# Editing an antibody Fv against phenyloxazoline synthase MbtB

Target sequence, from *Rhodococcus* phenyloxazoline synthase MbtB: MSSAPSTVPTRDRIRADVADVLDVPVTEIDDDANLLDEGMDSVRVMALVERWRADGVQVDLVDLVGEPTLDAWFEVTAAR

Starting Fv, numbered sequentially along each chain: VH: QVQLVQSGAEVKKPGASVKVSCKASGYTFTKHSINWVRQAPGQGLEWMGWILPKHGKTNYAQKVQGRVTMTADTSTSTAYMDLRSLRSDDTAVYYCARITRNLSKKNSDDFNVWGQGTTVTVSS VL: DIVMTQTPLSLSVTPGQPASISCKSSQSSEIDDLFTKYYWYLQKPGQPPQLLIYEVSNRFSGVPDRFSGSGSGTDFTLKISRVEAEDVGIYYCMQDVNNRLTFGQGTKVEIK

Predicted structure:
């Protein structure tokens, strides 16, 4: 395991992580879907923040809750 | 233009089941959850649960957990609520609804639409 | 269990006078607070509920500006600056916590 977190996640990584915590296929989450309507909750968002911070992504709960879509989360995580 | 149109009134005996339909139009059915809310005569509103039509994922209120099944048919844009083992205190008007957005501006159009309600009467 | 307590449960108002309805939530989770939204609905006789206020203080499209919402934490208020005959009905606060909804018991507003 790397002792240094990665700096920039891919958009596909963000999609996969979100699909994983929601327990749905990644192909079934549209980038513009409201993730709270897809079943996202506080526990799952906390898990994502922890996972992404472990990789060196600068992200907080507040940044994610304000606009809970993959499109917005790509911006917040600076995913490419 | 967004509409939720529900099936007609039902009269049931205790121990029976009822299945209420909710046909959606004027929006992309798979992009929004459908909530079910009931109201017993002279009583307040009681949330029963929601379904995500795209995935079939559900979340039920504790009070009805084990007696309710919510489903969706994406080919007909219709949600269903099936309540089993009916009791007299299940007598209510049952609503399907799209509840308000969660702050996302990209997904904020067409929220807060309620069906007309379906009266279910459970009596011996 | 989360309980949403409304006060008063009934209100009789002279037309043109103000009205105020309070709603208190038993919810007290700090993490869940970020995922908590508060709403106000009006149910007119014989009709489904209609949204007045979403996310504490935002008026829904088409709602007159005589309706306003405010509050913080677990204590929320709906105010009607000048009650009109069309405002008669039952008002509900509603809490959305992690996509689970809880309604208050309702406040019946009548014109006297």
């Amino acid at each position: 395991m790397s002792s240094a977190p990665s700096t920039v996640p891919t958009r596909d990584r963000i999609r996969a992580d979100v699909a994983d915590v929601l327990d749905v296929p990644v192909t079934e989450i549209d980038d513009d879907a409201n993730l709270l309507d897809e079943g996202m909750d506080s526990v799952r968002v906390m898990a994502l923040v922890e996972r992404w911070r472990a990789d060196g992504v600068q992200v907080d709960l507040v940044d994610l809750v304000g606009e809970p879509t993959l499109d917005a989360w790509f911006e917040v995580t600076a995913a490419r | 233009q967004v509409q939720l149109v529900q099936s007609g009134a039902e009269v049931k005996k205790p121990g029976a089941s009822v299945k209420v339909s909710c046909k959606a139009s004027g929006y992309t059915f798979t992009k929004h959850s459908i909530n079910w809310v009931r109201q017993a005569p002279g009583q307040g509103l009681e949330w029963m649960g929601w379904i995500l039509p795209k995935h079939g994922k559900t979340n039920y209120a504790q009070k009805v957990q084990g007696r309710v099944t919510m489903t969706a048919d994406t080919s007909t844009s219709t949600a269903y609520m099936d309540l089993r083992s009916l009791r007299s205190d299940d007598t209510a008007v049952y609503y399907c609804a799209r509840i308000t957005r969660n702050l996302s501006k990209k997904n904020s159009d067409d929220f807060n639409v309620w069906g007309q309600g379906t009266t279910v009467t459970v009596s011996s | 269990d989360i309980v949403m307590t409304q006060t008063p449960l009934s209100l009789s108002v002279t037309p043109g006078q103000p009205a105020s309805i309070s709603c208190k939530s038993s919810q007290s989770s700090e993490i869940d607070d970020l995922f908590t939204k508060y709403y106000w609905y009006l149910q007119k006789p014989g009709q489904p509920p209609q949204l007045l206020i979403y996310e504490v203080s935002n008026r829904f499209s088409g709602v007159p500006d005589r309706f306003s919402g405010s509050g913080s934490g677990t204590d929320f208020t709906l105010k009607i600056s000048r009650v009109e005959a069309e405002d008669v009905g039952i008002y509900y606060c509603m809490q959305d916590v992690n996509n689970r909804l809880t309604f208050g018991q309702g406040t019946k507003v009548e014109i006297k």

Nothing was measured in a laboratory; every structure and outcome was a computational prediction.

## Heavy-chain S33G+R101P

Heavy-chain Ser33 and Arg101 only grazed target Asp37 and Asn34, respectively. Our model estimated that S33G+R101P left binding about the same, so the parent sequence was kept. Heavy-chain Gly33 still grazed target Asp37, and the proline rested against target Leu36 and Asp37, apparently without net benefit.

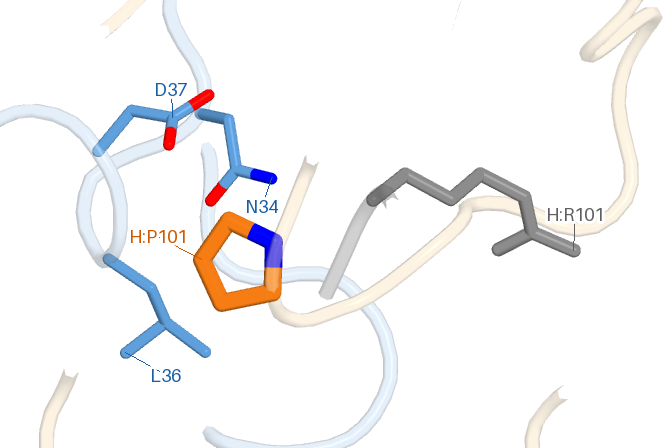
Heavy-chain R101P near target Asn34, Leu36 and Asp37, with the old binder laid onto the new pose (old side chain gray, new orange, target blue). Dashes in these pictures mark polar contacts in a single prediction; the description keeps to bonds found in a majority of the models.

## Heavy-chain K31N+N107L

Heavy-chain Lys31 formed a salt bridge with target Asp32, which heavy-chain Asn107 lightly touched. K31N+N107L was predicted to be affinity-neutral and was not retained. The bridge disappeared, as did a hydrogen bond from light-chain Asp32 to target Ser42, while heavy-chain Leu103 gained packing against target Pro68. These changes may have offset one another.

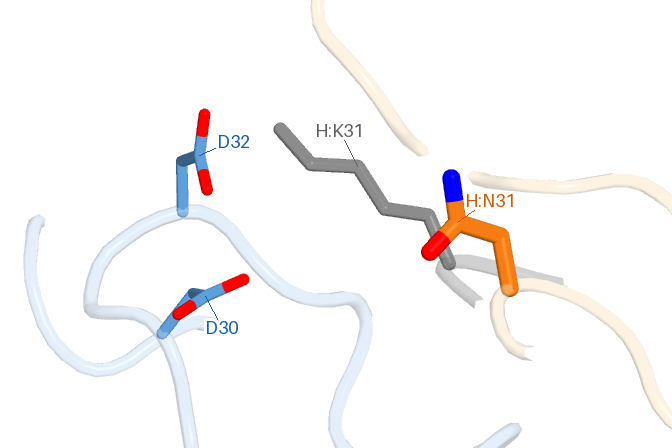
Heavy-chain K31N with target Asp30 and Asp32.

## Heavy-chain K54L+K105H

Heavy-chain Lys54 paired with target Asp30 and lay against target Glu28, hydrogen-bonding to its backbone; heavy-chain Lys105 had no stable contact. With K54L+K105H, predicted affinity was neither raised nor lowered, and the parent sequence stood. Leucine kept only the packing, and the heavy-chain Lys31 salt bridge also vanished, suggesting that neither bridge was essential.

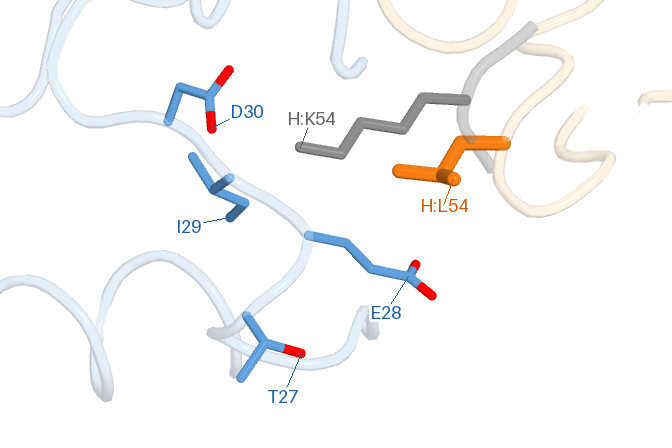
Heavy-chain K54L with target Thr27, Glu28, Ile29 and Asp30.

## Heavy-chain N102D + light-chain N99M

Heavy-chain Asn102 brushed target Asn34 and Pro68, while light-chain Asn99, in CDR-L3, hydrogen-bonded to the backbone of target Leu36 and Met40. The N102D+N99M variant was predicted to bind better and became the parent sequence.

Light-chain Met99 packed against target Leu36, whereas heavy-chain Asp102 made no lasting contact. Heavy-chain Ser33 gained a backbone hydrogen bond to target Asp37, and heavy-chain Leu103 settled against target Asn34 and Pro68, although heavy-chain Lys31 and Lys54 lost their salt bridges. Added nonpolar packing plausibly helped, but neither edit could be credited alone.

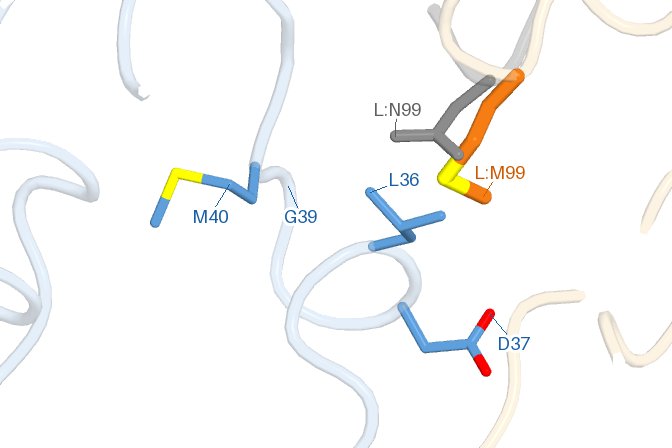
Light-chain N99M with target Leu36, Asp37, Gly39 and Met40.

## Light-chain F35Q+M99Y

Light-chain Phe35, in CDR-L1, lay against target Asp41, Ser42, Val45, Leu61 and Val65, and light-chain Met99 against target Leu36. Compared with the parent sequence, the binder carrying F35Q+M99Y showed a large loss of predicted affinity and was discarded. It could not be placed reliably on the target. Polar glutamine probably suited the largely hydrophobic patch poorly, though the bulky tyrosine may also have interfered.

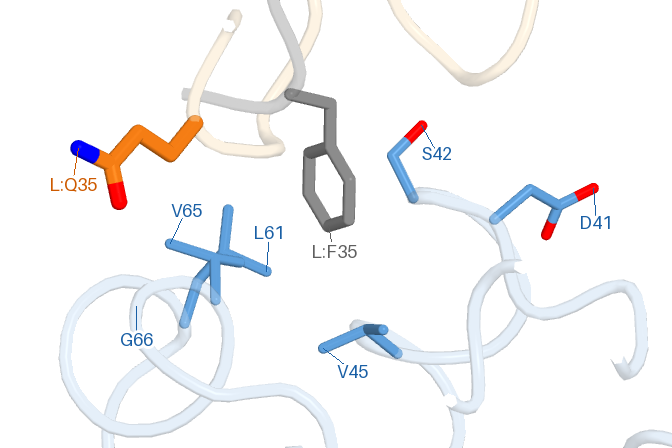
Light-chain F35Q with target Asp41, Ser42, Val45, Leu61 and Val65.

## Heavy-chain S33Y+L103S

Heavy-chain Ser33 hydrogen-bonded to target Asp37, and heavy-chain Leu103, in CDR-H3, contacted target Asn34 and Pro68. Our model estimated that S33Y+L103S diminished binding, and the pair was dropped.

Tyrosine packed against target Asp37 and bonded to the backbone of target Leu36 and Gly39, while the new serine bonded to target Asn34. These hydrogen bonds may not have repaid the packing lost at heavy-chain positions 52 and 103 and light-chain Met99.

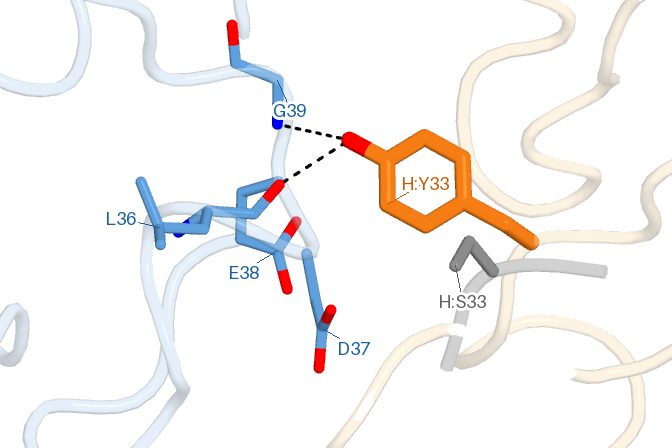
Heavy-chain S33Y with target Leu36, Asp37, Glu38 and Gly39.

## Heavy-chain K54R+R101Q

Heavy-chain Lys54, in CDR-H2, now engaged only target Glu28, and heavy-chain Arg101 scarcely reached target Asn34. K54R+R101Q was computed to be an affinity-enhancing change, and both edits were carried forward.

Heavy-chain Arg54 restored the salt bridge to target Asp30, and heavy-chain Gln101 made a backbone hydrogen bond to target Asn34. Arginine's long reach may have suited this acidic loop, although either edit could have supplied the gain.

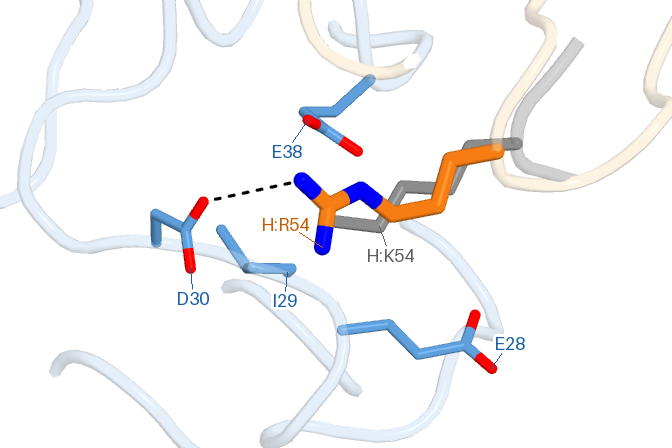
Heavy-chain K54R with target Glu28, Ile29, Asp30 and Glu38.

## Heavy-chain S33K+L103N

Heavy-chain Ser33 still bonded to target Asp37, while heavy-chain Leu103 covered target Asn34, Pro68 and Thr69. Relative to the parent sequence, S33K+L103N lowered predicted affinity and was set aside.

Lysine formed a salt bridge with target Asp37, and light-chain Met99 gained contacts, but asparagine retained only target Pro68. Both polar replacements of heavy-chain Leu103 had thus accompanied losses, yet each came with a larger residue at heavy-chain position 33, leaving the cause unresolved.

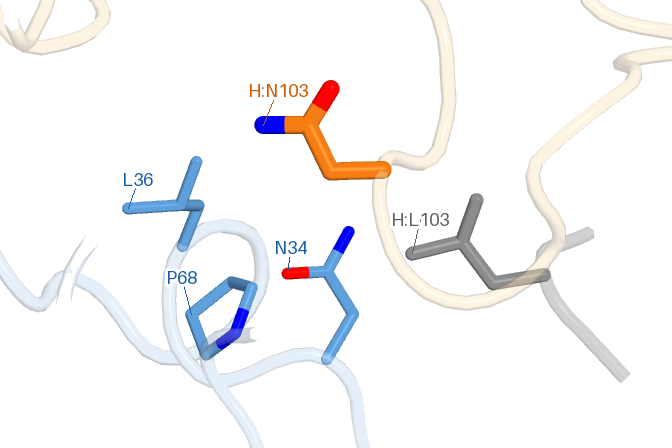
Heavy-chain L103N near target Asn34, Leu36 and Pro68, with the old binder laid onto the new pose.

## Heavy-chain S104L + light-chain L34D

Heavy-chain Ser104 touched target Asp32, and light-chain Leu34 packed against target Leu61 and Val62. The S104L+L34D variant was predicted to bind far worse and was rejected. No dependable bound arrangement emerged. Placing a carboxylate against a hydrophobic helix surface was a likely penalty, though leucine beside an acidic target residue could have contributed.

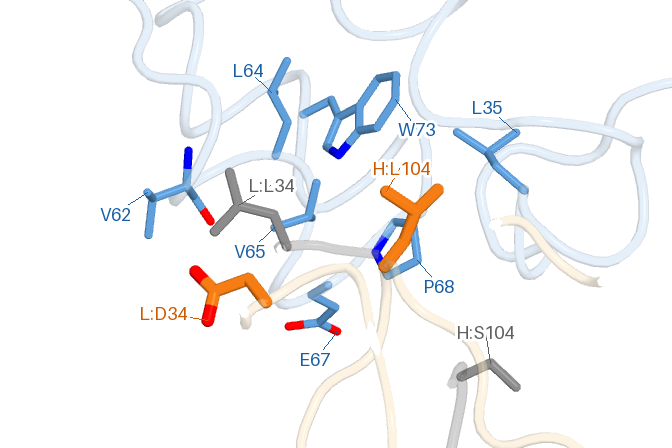
Heavy-chain S104L and light-chain L34D laid onto the earlier design's pose, with target residues including Leu35, Val62, Val65 and Pro68.

## Light-chain D96R

Light-chain Asp96, in CDR-L3, had no persistent contact with the target. Compared with the parent sequence, the binder carrying D96R showed a gain in predicted affinity, and the edit was adopted.

Light-chain Arg96 formed a salt bridge with target Asp37, which lost its hydrogen bonds to heavy-chain His32 and Ser33. Heavy-chain Lys57 also gained a salt bridge and a hydrogen bond to target Asp23, and light-chain Phe35 reached target Leu36. The gain belonged to this single edit, probably because it replaced a negative charge with a positive one facing an acidic surface.

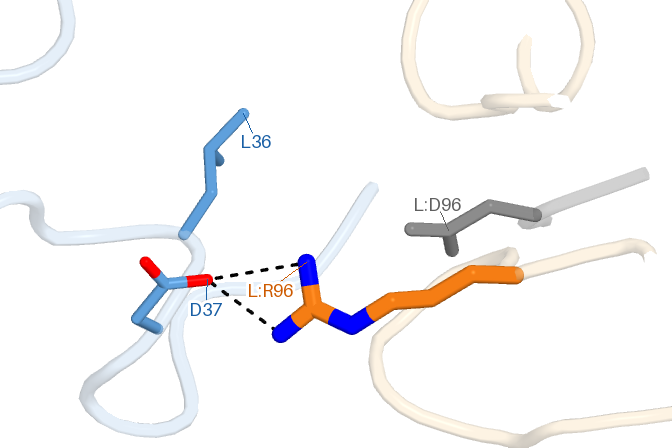
Light-chain D96R with target Leu36 and Asp37.

## Heavy-chain K57R + light-chain K37R

Heavy-chain Lys57 lay against target Asp23 and Val24, holding the aspartate through a salt bridge and a hydrogen bond to its backbone; light-chain Lys37 had no stable contact. Our model estimated that K57R+K37R diminished binding, so neither was kept.

Heavy-chain Arg57 bonded instead to the backbone of target Leu22, and light-chain Arg37 to that of target Val65. Heavy-chain His55 lost its packing against target Val24. Conserving charge apparently did not conserve the fit to this loop.

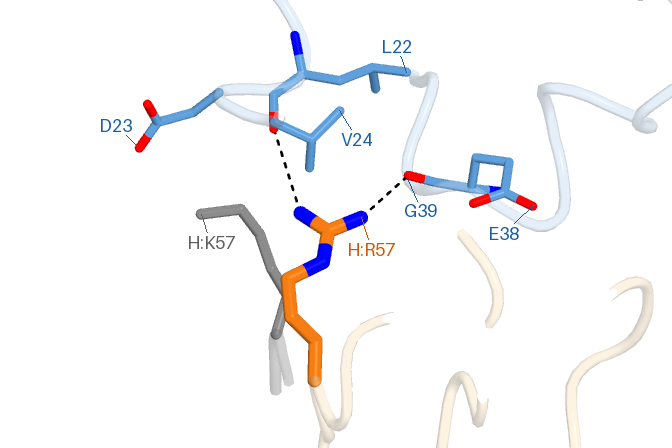
Heavy-chain K57R with target Leu22, Asp23 and Val24.

## Heavy-chain K57R + light-chain M99N

Heavy-chain Lys57 engaged target Asp23 and Val24, while light-chain Met99 rested on target Leu36 and Asp37. K57R+M99N was modelled as a strongly affinity-reducing change and was discarded.

Heavy-chain Arg57 again bonded to the backbone of target Leu22, now close to the like charge of target Arg44. Light-chain Asn99 bonded to the backbone of target Leu36, and target Asp37 exchanged light-chain Arg96 for its earlier heavy-chain partners. Repulsion, lost salt bridges and reduced packing could all have contributed.

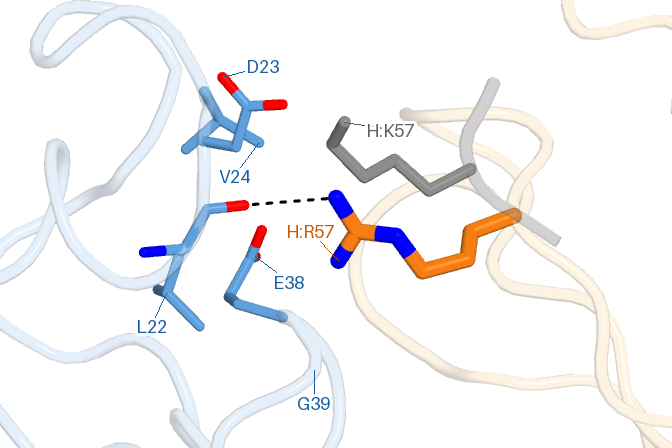
Heavy-chain K57R with target Leu22, Asp23, Val24, Glu38 and Gly39.

## Heavy-chain L103I + light-chain L34F

Heavy-chain Leu103 contacted target Asn34, and light-chain Leu34 contacted target Leu61. With L103I+L34F, predicted affinity was lowered, and the parent sequence remained.

Isoleucine added contacts with target Glu67 and Thr69, and phenylalanine with target Val62 and Val65. However, light-chain Arg96 and Met99 both lost their hold on target Asp37. The altered shapes may have shifted the interface at the expense of more valuable interactions.

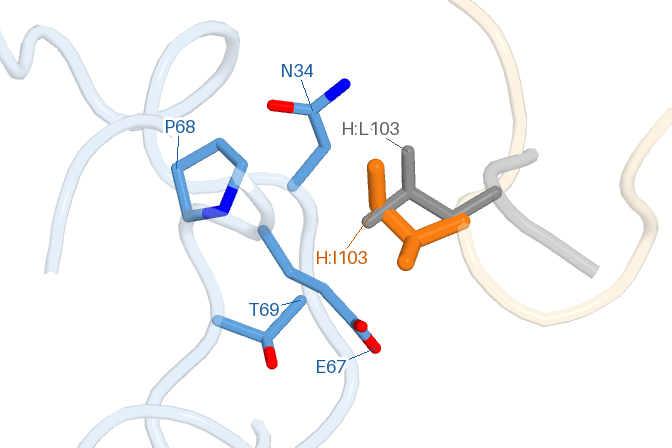
Heavy-chain L103I with target Asn34, Glu67, Pro68 and Thr69.

## Heavy-chain H55Y + light-chain M99N

Heavy-chain His55 packed against target Val24 and Glu28 and hydrogen-bonded to target Glu28 and Glu38; light-chain Met99 covered target Leu36 and Asp37. The H55Y+M99N variant was predicted to bind far worse and was dropped.

Tyrosine kept the same partners, asparagine bonded to the backbone of target Leu36 and Met40, and heavy-chain Lys57 lost its salt bridge. The large losses in both variants containing M99N implicated removal of the methionine, although that edit was not tested alone.

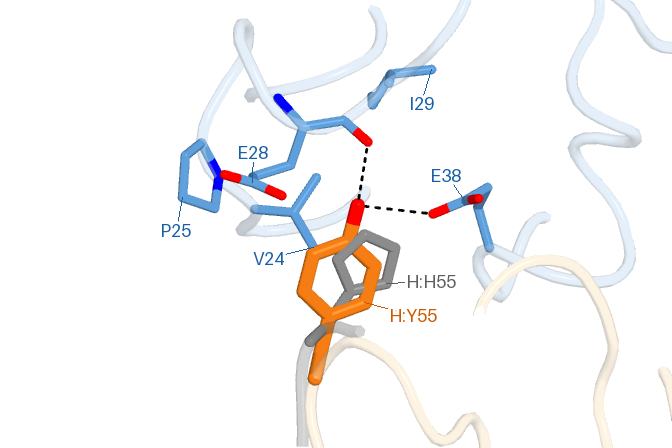
Heavy-chain H55Y with target Val24, Glu28 and Glu38.

## Heavy-chain S33P + light-chain R100Q

Neither heavy-chain Ser33 nor light-chain Arg100 consistently touched the target at this stage. Compared with the parent sequence, the binder carrying S33P+R100Q showed essentially no change in predicted affinity and was not adopted. Proline met target Asp37 and light-chain Met99 reached target Gly39, while the glutamine made no lasting contact. The extra packing evidently offered little net advantage.

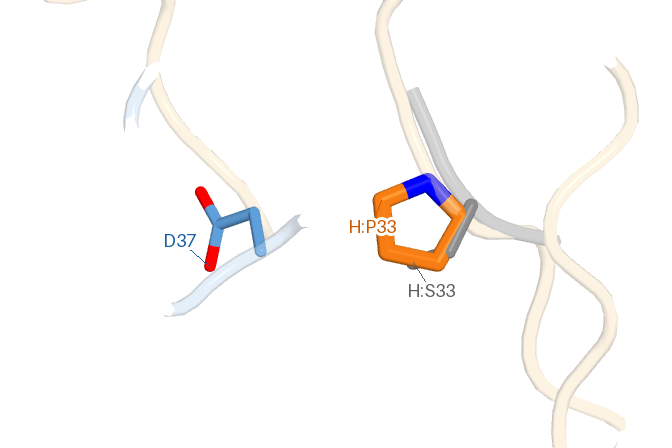
Heavy-chain S33P with target Asp37.

## Heavy-chain K54R+R101Q+N102D with light-chain D96R+N99M

The best design combined these edits: VH: QVQLVQSGAEVKKPGASVKVSCKASGYTFTKHSINWVRQAPGQGLEWMGWILPRHGKTNYAQKVQGRVTMTADTSTSTAYMDLRSLRSDDTAVYYCARITQDLSKKNSDDFNVWGQGTTVTVSS VL: DIVMTQTPLSLSVTPGQPASISCKSSQSSEIDDLFTKYYWYLQKPGQPPQLLIYEVSNRFSGVPDRFSGSGSGTDFTLKISRVEAEDVGIYYCMQRVNMRLTFGQGTKVEIK

It was predicted to bind far better than the starting Fv, with moderate confidence in the modelled interface.

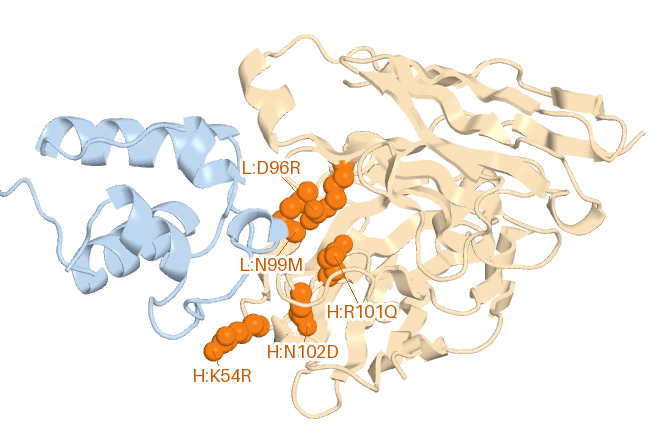
The final complex, with the target pale blue, the binder pale orange and side chains differing from the start as orange spheres.

The predictions favored positive charges facing the target's acidic residues: light-chain Arg96 at target Asp37, heavy-chain Arg54 at target Asp30, and heavy-chain Lys57 at target Asp23. Only the first was established by a single edit. Hydrogen bonds from heavy-chain His55 to target Glu28 and Glu38, and from light-chain Asp32 and Asn98 to target Ser42, accompanied these pairs.

They also favored nonpolar packing, with aromatic light-chain Phe35 against target Leu36, Val45, Leu61 and Val65, light-chain Leu34 against target Leu61, light-chain Met99 against target Leu36, and heavy-chain Leu103 beside target Asn34. On the evidence of paired edits, the changes to avoid were polar or charged replacements at these binder positions, tyrosine or lysine at heavy-chain position 33, arginine at heavy-chain position 57, and extra packing that cost the salt bridge to target Asp37.